# Substitutions in a nanobody against a bacterial FMN reductase-like protein

The target was a bacterial NADPH-dependent FMN reductase-like domain-containing protein.

Target sequence: MTDQPRLLCFAGSARQDSLNKRLARVAASMAQRYDAEISFLDLADYPMPLYHGDLEAHEGLPKAAKTLKALFRDCDGFLIAAPEYNSSLTPLLKNTLDWISRREQPDEPALIAFRGKVAALCAASGGATGGRRGLVALRMMLGNIGVHVLPQQLSVPHAAQAFDAQGELVDEQITQTLDNLISEWVRVSGALRH

Starting nanobody (VHH), numbered sequentially along the chain: EVQLQASGGGFVQPGGSLRLSCAASGSTLSINSMGWFRQAPGKEREFVSAIRVVFSPESYYADSVKGRFTISRDNSKNTVYLQMNSLRAEDTATYYCAPTNGDIDEPSAKYWGQGTQVTVSS

Folding the sequences together gives this model.
Amino acid sequence: MTDQPRLLCFAGSARQDSLNKRLARVAASMAQRYDAEISFLDLADYPMPLYHGDLEAHEGLPKAAKTLKALFRDCDGFLIAAPEYNSSLTPLLKNTLDWISRREQPDEPALIAFRGKVAALCAASGGATGGRRGLVALRMMLGNIGVHVLPQQLSVPHAAQAFDAQGELVDEQITQTLDNLISEWVRVSGALRH
Amino acid sequence: EVQLQASGGGFVQPGGSLRLSCAASGSTLSINSMGWFRQAPGKEREFVSAIRVVFSPESYYADSVKGRFTISRDNSKNTVYLQMNSLRAEDTATYYCAPTNGDIDEPSAKYWGQGTQVTVSS
Repeated sequence: MTDQPRLLCFAGSARQDSLNKRLARVAASMAQRYDAEISFLDLADYPMPLYHGDLEAHEGLPKAAKTLKALFRDCDGFLIAAPEYNSSLTPLLKNTLDWISRREQPDEPALIAFRGKVAALCAASGGATGGRRGLVALRMMLGNIGVHVLPQQLSVPHAAQAFDAQGELVDEQITQTLDNLISEWVRVSGALRH
Repeated sequence: EVQLQASGGGFVQPGGSLRLSCAASGSTLSINSMGWFRQAPGKEREFVSAIRVVFSPESYYADSVKGRFTISRDNSKNTVYLQMNSLRAEDTATYYCAPTNGDIDEPSAKYWGQGTQVTVSS
């Protein structure tokens, strides 16, 4: 077992050409330069039905949700590149987080996938605000379920033009802001690791 | 893009052992789990074993191989191993490795490389 924090990067999108998936990949690549164990998640790999209390009562958690929950339980922090849908989270992201928040057994401690984890938030959009409004809702929700959400964040406006042919961010200030966010994320996640 | 290379197959008598290797190269950052699958002539591909390759290892086995096969990993080499003991004629198949990020017993994509042949003579 290393002393490195175990960190997940993912986008709140399953779309193949998602700008936020590109941003999450850039973030994961940058984070590999730090003293951390980094993994990238593609939520397209974890399909699950819309959360429904009767479904949970009859069938328990979906198999994909159990698999993803185990990764969250084992991590120290996660970075989310969150698309903004109607000033809020995507339905996919909300649904994924709702399922993995559920207990698998009656005696399981509450919120084991989230409590004590350190979150870094970012967003990319084609518009001028860069998805900033959706991060407000996401920050509030994560805080309420026990996540330490870093005060720093990144919004990338006009994101259709934000990446070069190699998939890297073209703007040096945006790149530096992301690097600062990742540096703090790794530092805080390592400091709170237990 | 990731490239997977399965190797270590061969001919073995019933009761014998083989060790398969699956080496991953290229863009491996998005691989969270690796699985072994096998296909005998005229049969559908079936799940054999999988292991989580990120964070703490966790191993999974099809009922037909539990107690006989052991999956392990060496993350420093981006390689997963399948130790196959007490081999039986019904284990004869082409063995494939693939990422199994989501449902641990299903490949994440339709990617499965060349495979490696295991033949248990009887």

All structures and binding effects were predicted by computer, and none was measured.

## Design 1: Glu58 to Gln

With Glu58 changed to Gln, the binder was predicted to be on par with the running best, at this point the starting nanobody. Glu58, in CDR2, had only grazed the target's Arg73, and Gln58 found no lasting partner. A close approach between the like charges of binder Arg52 and target Arg73 also disappeared, without evident benefit. The charge at position 58 therefore seemed to matter little, and the substitution was not kept.

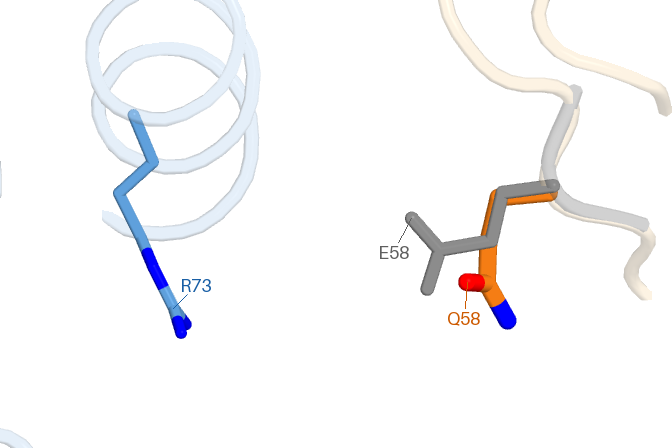
Glu58 to Gln near target Arg73, with the old side chain in gray, the new one in orange and the target residue in blue. Dashes in these pictures mark polar contacts in a single prediction; the text counts only contacts that most of the models share.

## Design 2: Ser30 to Ala, Arg52 to Phe, Ile104 to Glu

Following Ser30 to Ala, Arg52 to Phe and Ile104 to Glu, the nanobody was predicted to bind far more weakly than the running best. Arg52 in CDR2 had rested against target Leu71 and formed a salt bridge with Asp74. Phe52 lay along the target helix at Thr67, Ala70 and Leu71 but could not pair with Asp74, which now had the binder's negative Glu58 nearby.

Ala30, like the serine, only brushed target Phe40, and Glu104 just reached target Lys63. Binder Leu29, Asn32 and Asn101 also lost contacts. The broken salt bridge was a plausible cause, though it was not tested alone. The design was dropped.

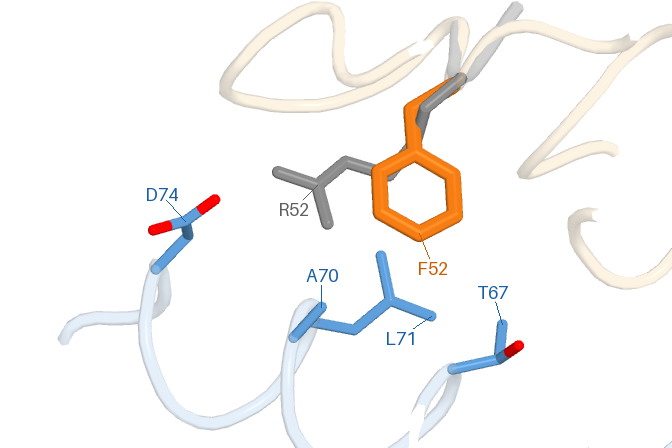
Arg52 to Phe beside target Thr67, Ala70, Leu71 and Asp74.

## Design 3: Leu29 to Phe, Gly102 to Arg

When Leu29 to Phe and Gly102 to Arg were applied to the running best, binding was expected to weaken greatly. Leu29 in CDR1 had nestled among target Ala28, Gln32, Ile38 and Phe40. Phe29 kept the backbone hydrogen bond to Phe40 but lost Ile38, so the larger side chain bought no extra partners.

In CDR3, Arg102 leaned on target Asp45 and Pro47 and gave up the glycine's backbone hydrogen bond to Thr67. Hydrogen bonds from binder Asn32 to target Phe40 and from binder Asn101 to target Tyr46 went too. The loop may have needed a small residue at 102, but either substitution could have been responsible, and neither was kept.

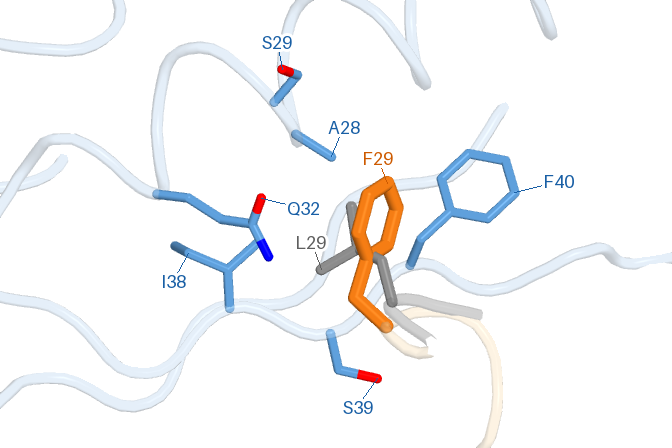
Leu29 to Phe among target Ala28, Gln32, Ile38 and Phe40.

## Design 4: Ser30 to Asp, Phe55 to Tyr

With Ser30 to Asp and Phe55 to Tyr, the binder was modelled as looser than the running best. Phe55 in CDR2 had occupied a patch formed by target Arg6, Leu8, Glu37, Asp74 and Cys75. Tyr55 retained those contacts and added a hydrogen bond to the backbone of target Leu7, while Asp30 gained a salt bridge with target Arg25 and pressed against Phe40.

Against these gains, binder Asn32 and Val54 both lost their hold on target Ser39. Polar groups must shed water to enter an interface, and the new bonds perhaps did not repay that cost. Both substitutions were discarded.

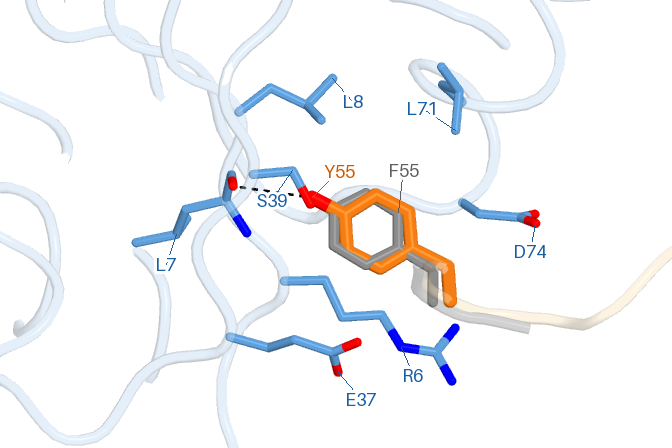
Phe55 to Tyr beside target Arg6, Leu7, Leu8, Glu37 and Asp74.

## Design 5: Asn32 to Thr, Ser33 to Ile

Following Asn32 to Thr and Ser33 to Ile, the nanobody was predicted to bind more strongly than the running best. Asn32 in CDR1 had hydrogen-bonded to target Ser39, Tyr46 and the backbone of Phe40. Thr32 kept only the bond to Tyr46, along with the packing against Leu71. Ile33 lightly touched target Thr67, whereas Ser33 had made no stable contact. The backbone of binder Asn101 lost its bond to target Tyr46.

The prediction thus improved as hydrogen bonds were lost, which the contacts did not readily explain. The beta-branched side chains may have steadied the loop. The pair was carried forward in the new running best.

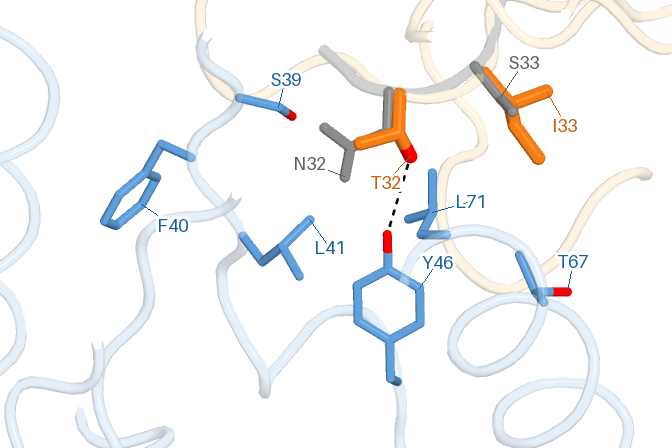
Asn32 to Thr and Ser33 to Ile near target Ser39, Phe40, Tyr46, Thr67 and Leu71.

## Design 6: Asn101 to Tyr, Gly102 to Tyr, Asp103 to Trp

When Asn101 to Tyr, Gly102 to Tyr and Asp103 to Trp were applied, the hold on the target was expected to be much weaker than in the running best. Tyr101 extended the asparagine's contact with target Asp45 to Tyr46 and made a backbone hydrogen bond to Thr67. Tyr102 lost the glycine's bond to Thr67, instead bonding to the backbone of target Pro47 and lying against Pro47, Lys63 and Ala64. Trp103 merely skimmed target Thr67, whereas Asp103 had sat against the oppositely charged Lys63.

Consecutive aromatic rings may have been too bulky for this stretch of CDR3, or the loss of the glycine or the acid may have been costly. None was retained.

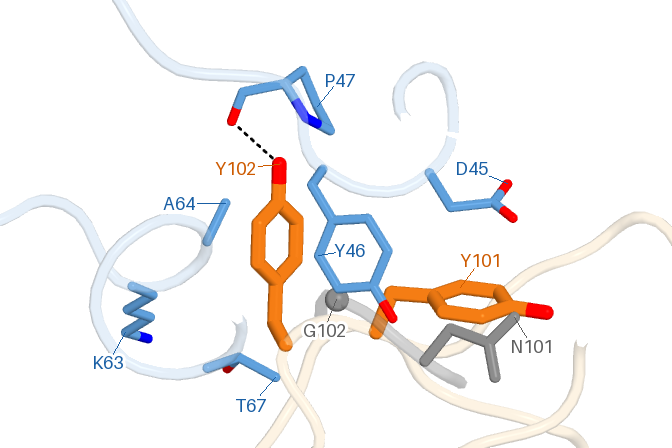
Asn101 to Tyr and Gly102 to Tyr beside target Asp45, Tyr46, Pro47, Lys63, Ala64 and Thr67.

## Design 7: Phe55 to His, Ser56 to Thr

The variant with Phe55 to His and Ser56 to Thr was computed to be a looser binder than the running best. His55 stayed in the same patch, keeping its backbone bond to target Glu37 and reaching Leu71, but it no longer packed against Leu8 or Glu37. Thr56 lost the serine's hydrogen bond to target Arg6, and binder Arg52 slipped off Leu71. A smaller, more polar ring probably suited the area around Leu8 less well, although Thr56 could have contributed. The running best stood.

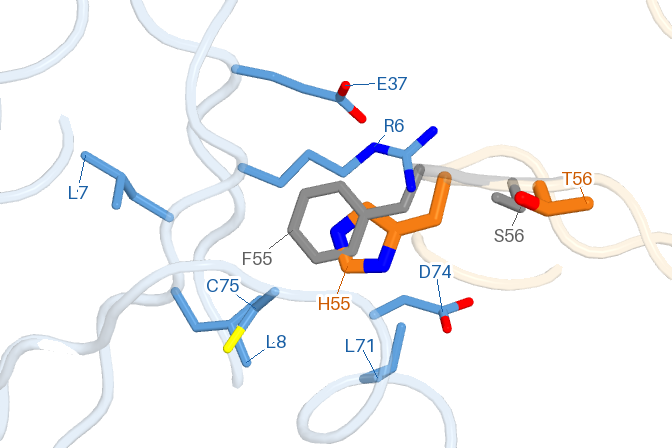
Phe55 to His and Ser56 to Thr among target Arg6, Leu8, Glu37, Leu71, Asp74 and Cys75.

## Design 8: Lys110 to Arg

Following Lys110 to Arg, the nanobody was predicted to bind about as strongly as the running best. Neither side chain at this CDR3 position engaged the target consistently. An exchange that preserved charge outside the contact surface presumably had little to alter, and it was not adopted.

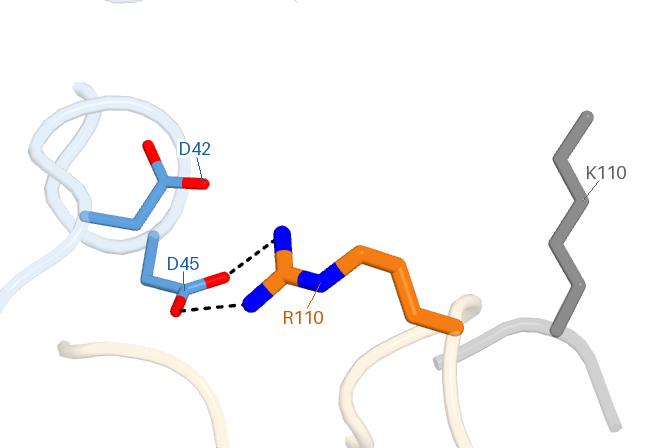
Lys110 to Arg, with the old binder overlaid on the new pose and target Asp42 and Asp45 drawn.

## Design 9: Ile33 to Leu, Phe55 to Ser, Asp103 to Glu

When Ile33 to Leu, Phe55 to Ser and Asp103 to Glu were made in the running best, binding was expected to weaken sharply. Ser55 made only glancing contact with target Arg6, Glu37 and Asp74 and none with Leu8 or Cys75. Nearby, binder Arg52 lost its packing against target Leu71, and binder Ser56 its bond to Arg6.

Leu33 grazed target Thr67 just as isoleucine had, while Glu103 sat only loosely near target Asp45, Pro47 and Lys63. Removing the ring at 55 seemed the likeliest cause, since the losses clustered there. The design was set aside.

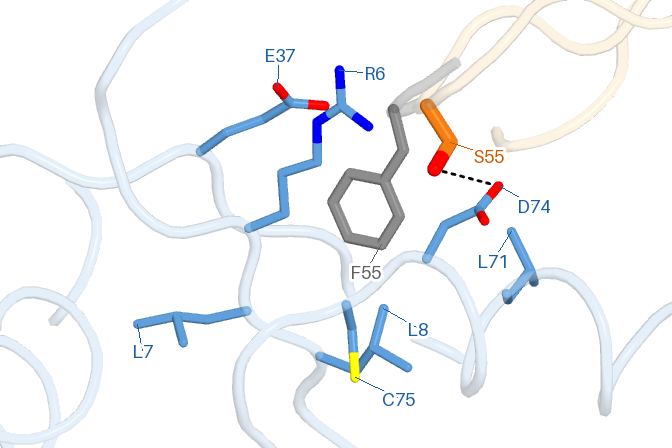
Phe55 to Ser facing target Arg6, Leu8, Glu37, Asp74 and Cys75.

## Design 10: Ser30 to Thr, Arg52 to His, Val54 to Ala

With Ser30 to Thr, Arg52 to His and Val54 to Ala, the binder was predicted to be looser than the running best. His52, shorter than arginine and mostly uncharged, lost the salt bridge to target Asp74 and scarcely reached Thr67, Ala70 and Leu71. Ala54 gave up the valine's close fit against target Ser39. Thr30 did settle against target Phe40, and binder Glu58 paired with target Arg73, but these gains apparently fell short of the losses. Nothing was carried forward.

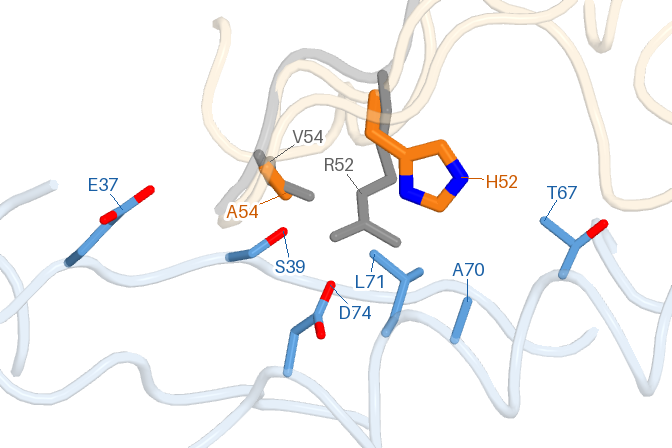
Arg52 to His and Val54 to Ala near target Glu37, Ser39, Thr67, Ala70, Leu71 and Asp74.

## Design 11: Asn101 to Phe

Following Asn101 to Phe, the nanobody was predicted to bind more strongly than the running best. Asn101 had rested against target Asp45 alone, while Phe101 covered both Asp45 and Tyr46. Because this substitution was made by itself, the gain could be assigned to it. The ring probably offered Tyr46 a broad nonpolar surface, enough to outweigh the loss of a salt bridge between binder Asp105 and target Lys63. Phe101 joined Thr32 and Ile33 in the running best.

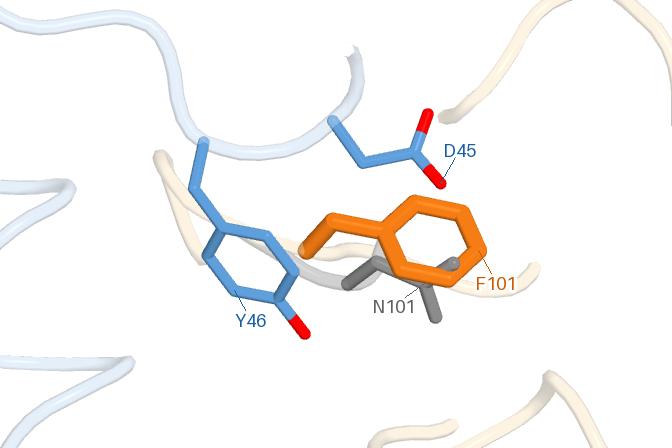
Asn101 to Phe beside target Asp45 and Tyr46.

## Design 12: Arg52 to Gln, Phe101 to Tyr

When Arg52 to Gln and Phe101 to Tyr were applied to the running best, its grip on the target was expected to weaken. Gln52 still lay against target Leu71, but it replaced the salt bridge to Asp74 with a hydrogen bond and lost the arginine's bond to the backbone of Ala70. Tyr101 touched the same target residues as Phe101. The contacts thus pointed to position 52, although a cost from the added hydroxyl could not be excluded. Both substitutions were dropped.

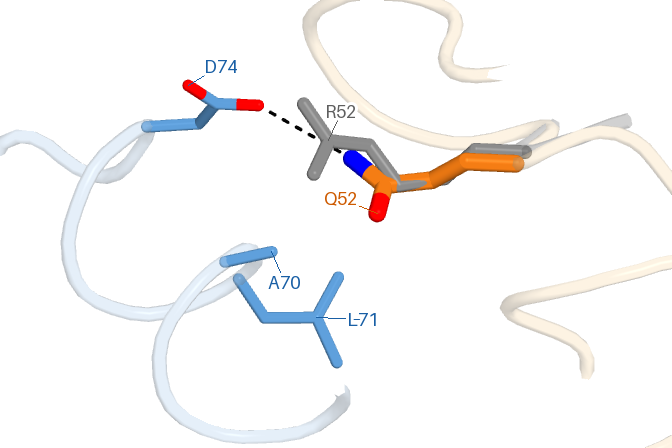
Arg52 to Gln beside target Ala70, Leu71 and Asp74.

## Design 13: Phe55 to Glu

With Phe55 changed to Glu, the binder was modelled as far looser than the running best. It could no longer be placed reliably on the target, so its new contacts were unknown. The substitution removed the ring that had met target Leu8 and Cys75 and, in the old pose, would have put a negative charge near target Glu37 and Asp74. Lost packing and repulsion were both plausible reasons. Phe55 was retained.

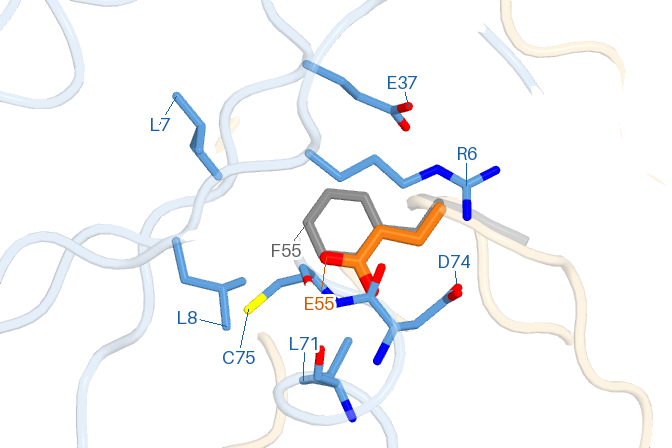
Phe55 to Glu, with the variant overlaid on the earlier design's pose, among target Arg6, Leu8, Glu37, Asp74 and Cys75.

## Design 14: Phe55 to Thr, Gly102 to Ser

Following Phe55 to Thr and Gly102 to Ser, the nanobody was predicted to bind much more weakly than the running best. Again no trustworthy arrangement of the complex emerged. Threonine was probably too small to replace the ring, and serine may have disturbed the backbone hydrogen bonds that Gly102 had made with target Asp45 and Thr67. The effects could not be separated, and neither substitution was kept.

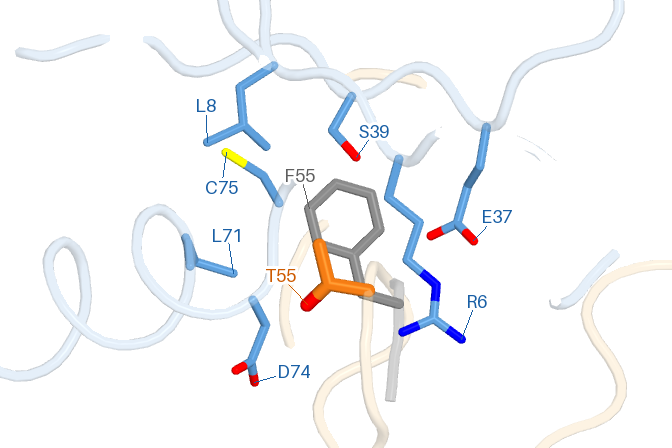
Phe55 to Thr with target Arg6, Leu8, Glu37, Ser39, Leu71, Asp74 and Cys75.

## Design 15: Ser56 to Arg, Glu58 to Ile, Asp105 to Glu

When Ser56 to Arg, Glu58 to Ile and Asp105 to Glu were applied to the running best, binding was expected to strengthen. Arg56 traded the serine's hydrogen bond to target Arg6 for a salt bridge with Asp74. Ile58 brushed target Ala70 and Asp74, where Glu58 had lacked a steady partner, and binder Phe55 extended its contacts to target Leu71. Position 105 had no persistent contact before or after.

A more positive CDR2 plausibly suited the surface around Asp74, but no single substitution could be credited. All three were kept.

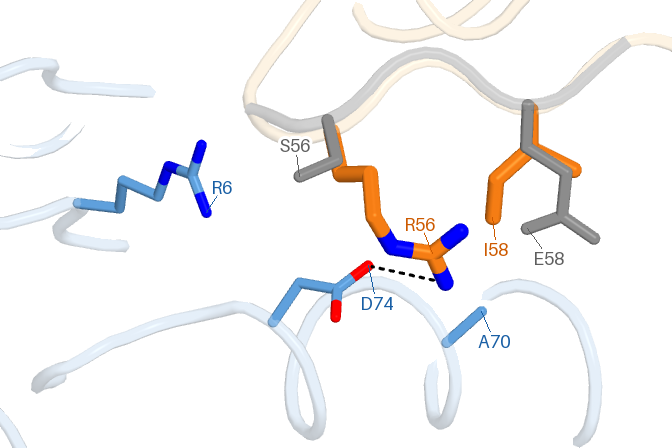
Ser56 to Arg and Glu58 to Ile near target Arg6, Ala70 and Asp74.

## What the predictions favored

Design 15 was the best overall, with a confidently modelled interface and far stronger predicted binding than the starting nanobody. It carried Asn32 to Thr, Ser33 to Ile, Ser56 to Arg, Glu58 to Ile, Asn101 to Phe and Asp105 to Glu.

Final sequence: EVQLQASGGGFVQPGGSLRLSCAASGSTLSITIMGWFRQAPGKEREFVSAIRVVFRPISYYADSVKGRFTISRDNSKNTVYLQMNSLRAEDTATYYCAPTFGDIEEPSAKYWGQGTQVTVSS

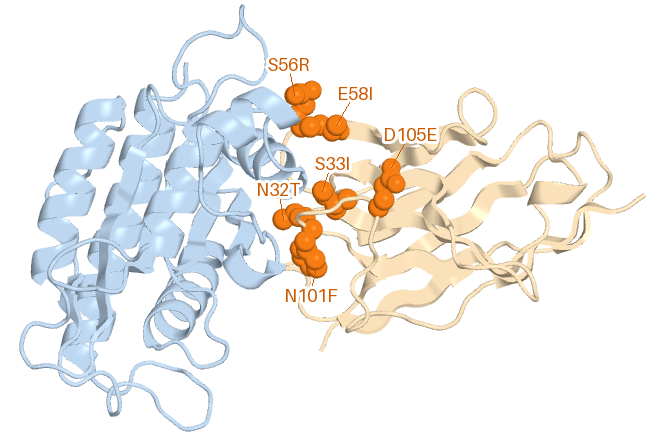
The whole final complex, with the target in pale blue, the binder in pale orange and the side chains that differ from the start as orange spheres.

In CDR2, the predictions favored a nonpolar aromatic ring, Phe55, in the target patch around Leu8, Leu71 and Cys75, flanked by long positive side chains, Arg52 and Arg56, paired with target Asp74. In CDR3, they favored Phe101 against target Asp45 and Tyr46, alongside Gly102 with its backbone bonds and the acidic Asp103 facing target Lys63. In CDR1, they favored the aliphatic Leu29 against target Ile38 and Phe40, and the Thr32 and Ile33 pair near target Tyr46, Leu71 and Thr67. Of these preferences, only those at 55 and 101 were tested by single substitutions.

The predictions argued against small, more polar or acidic replacements for binder Phe55, uncharged residues at 52, and added bulk at 29 or 102. Lone changes at 58 and 110 made little difference, and new hydrogen bonds or salt bridges did not by themselves ensure stronger predicted binding.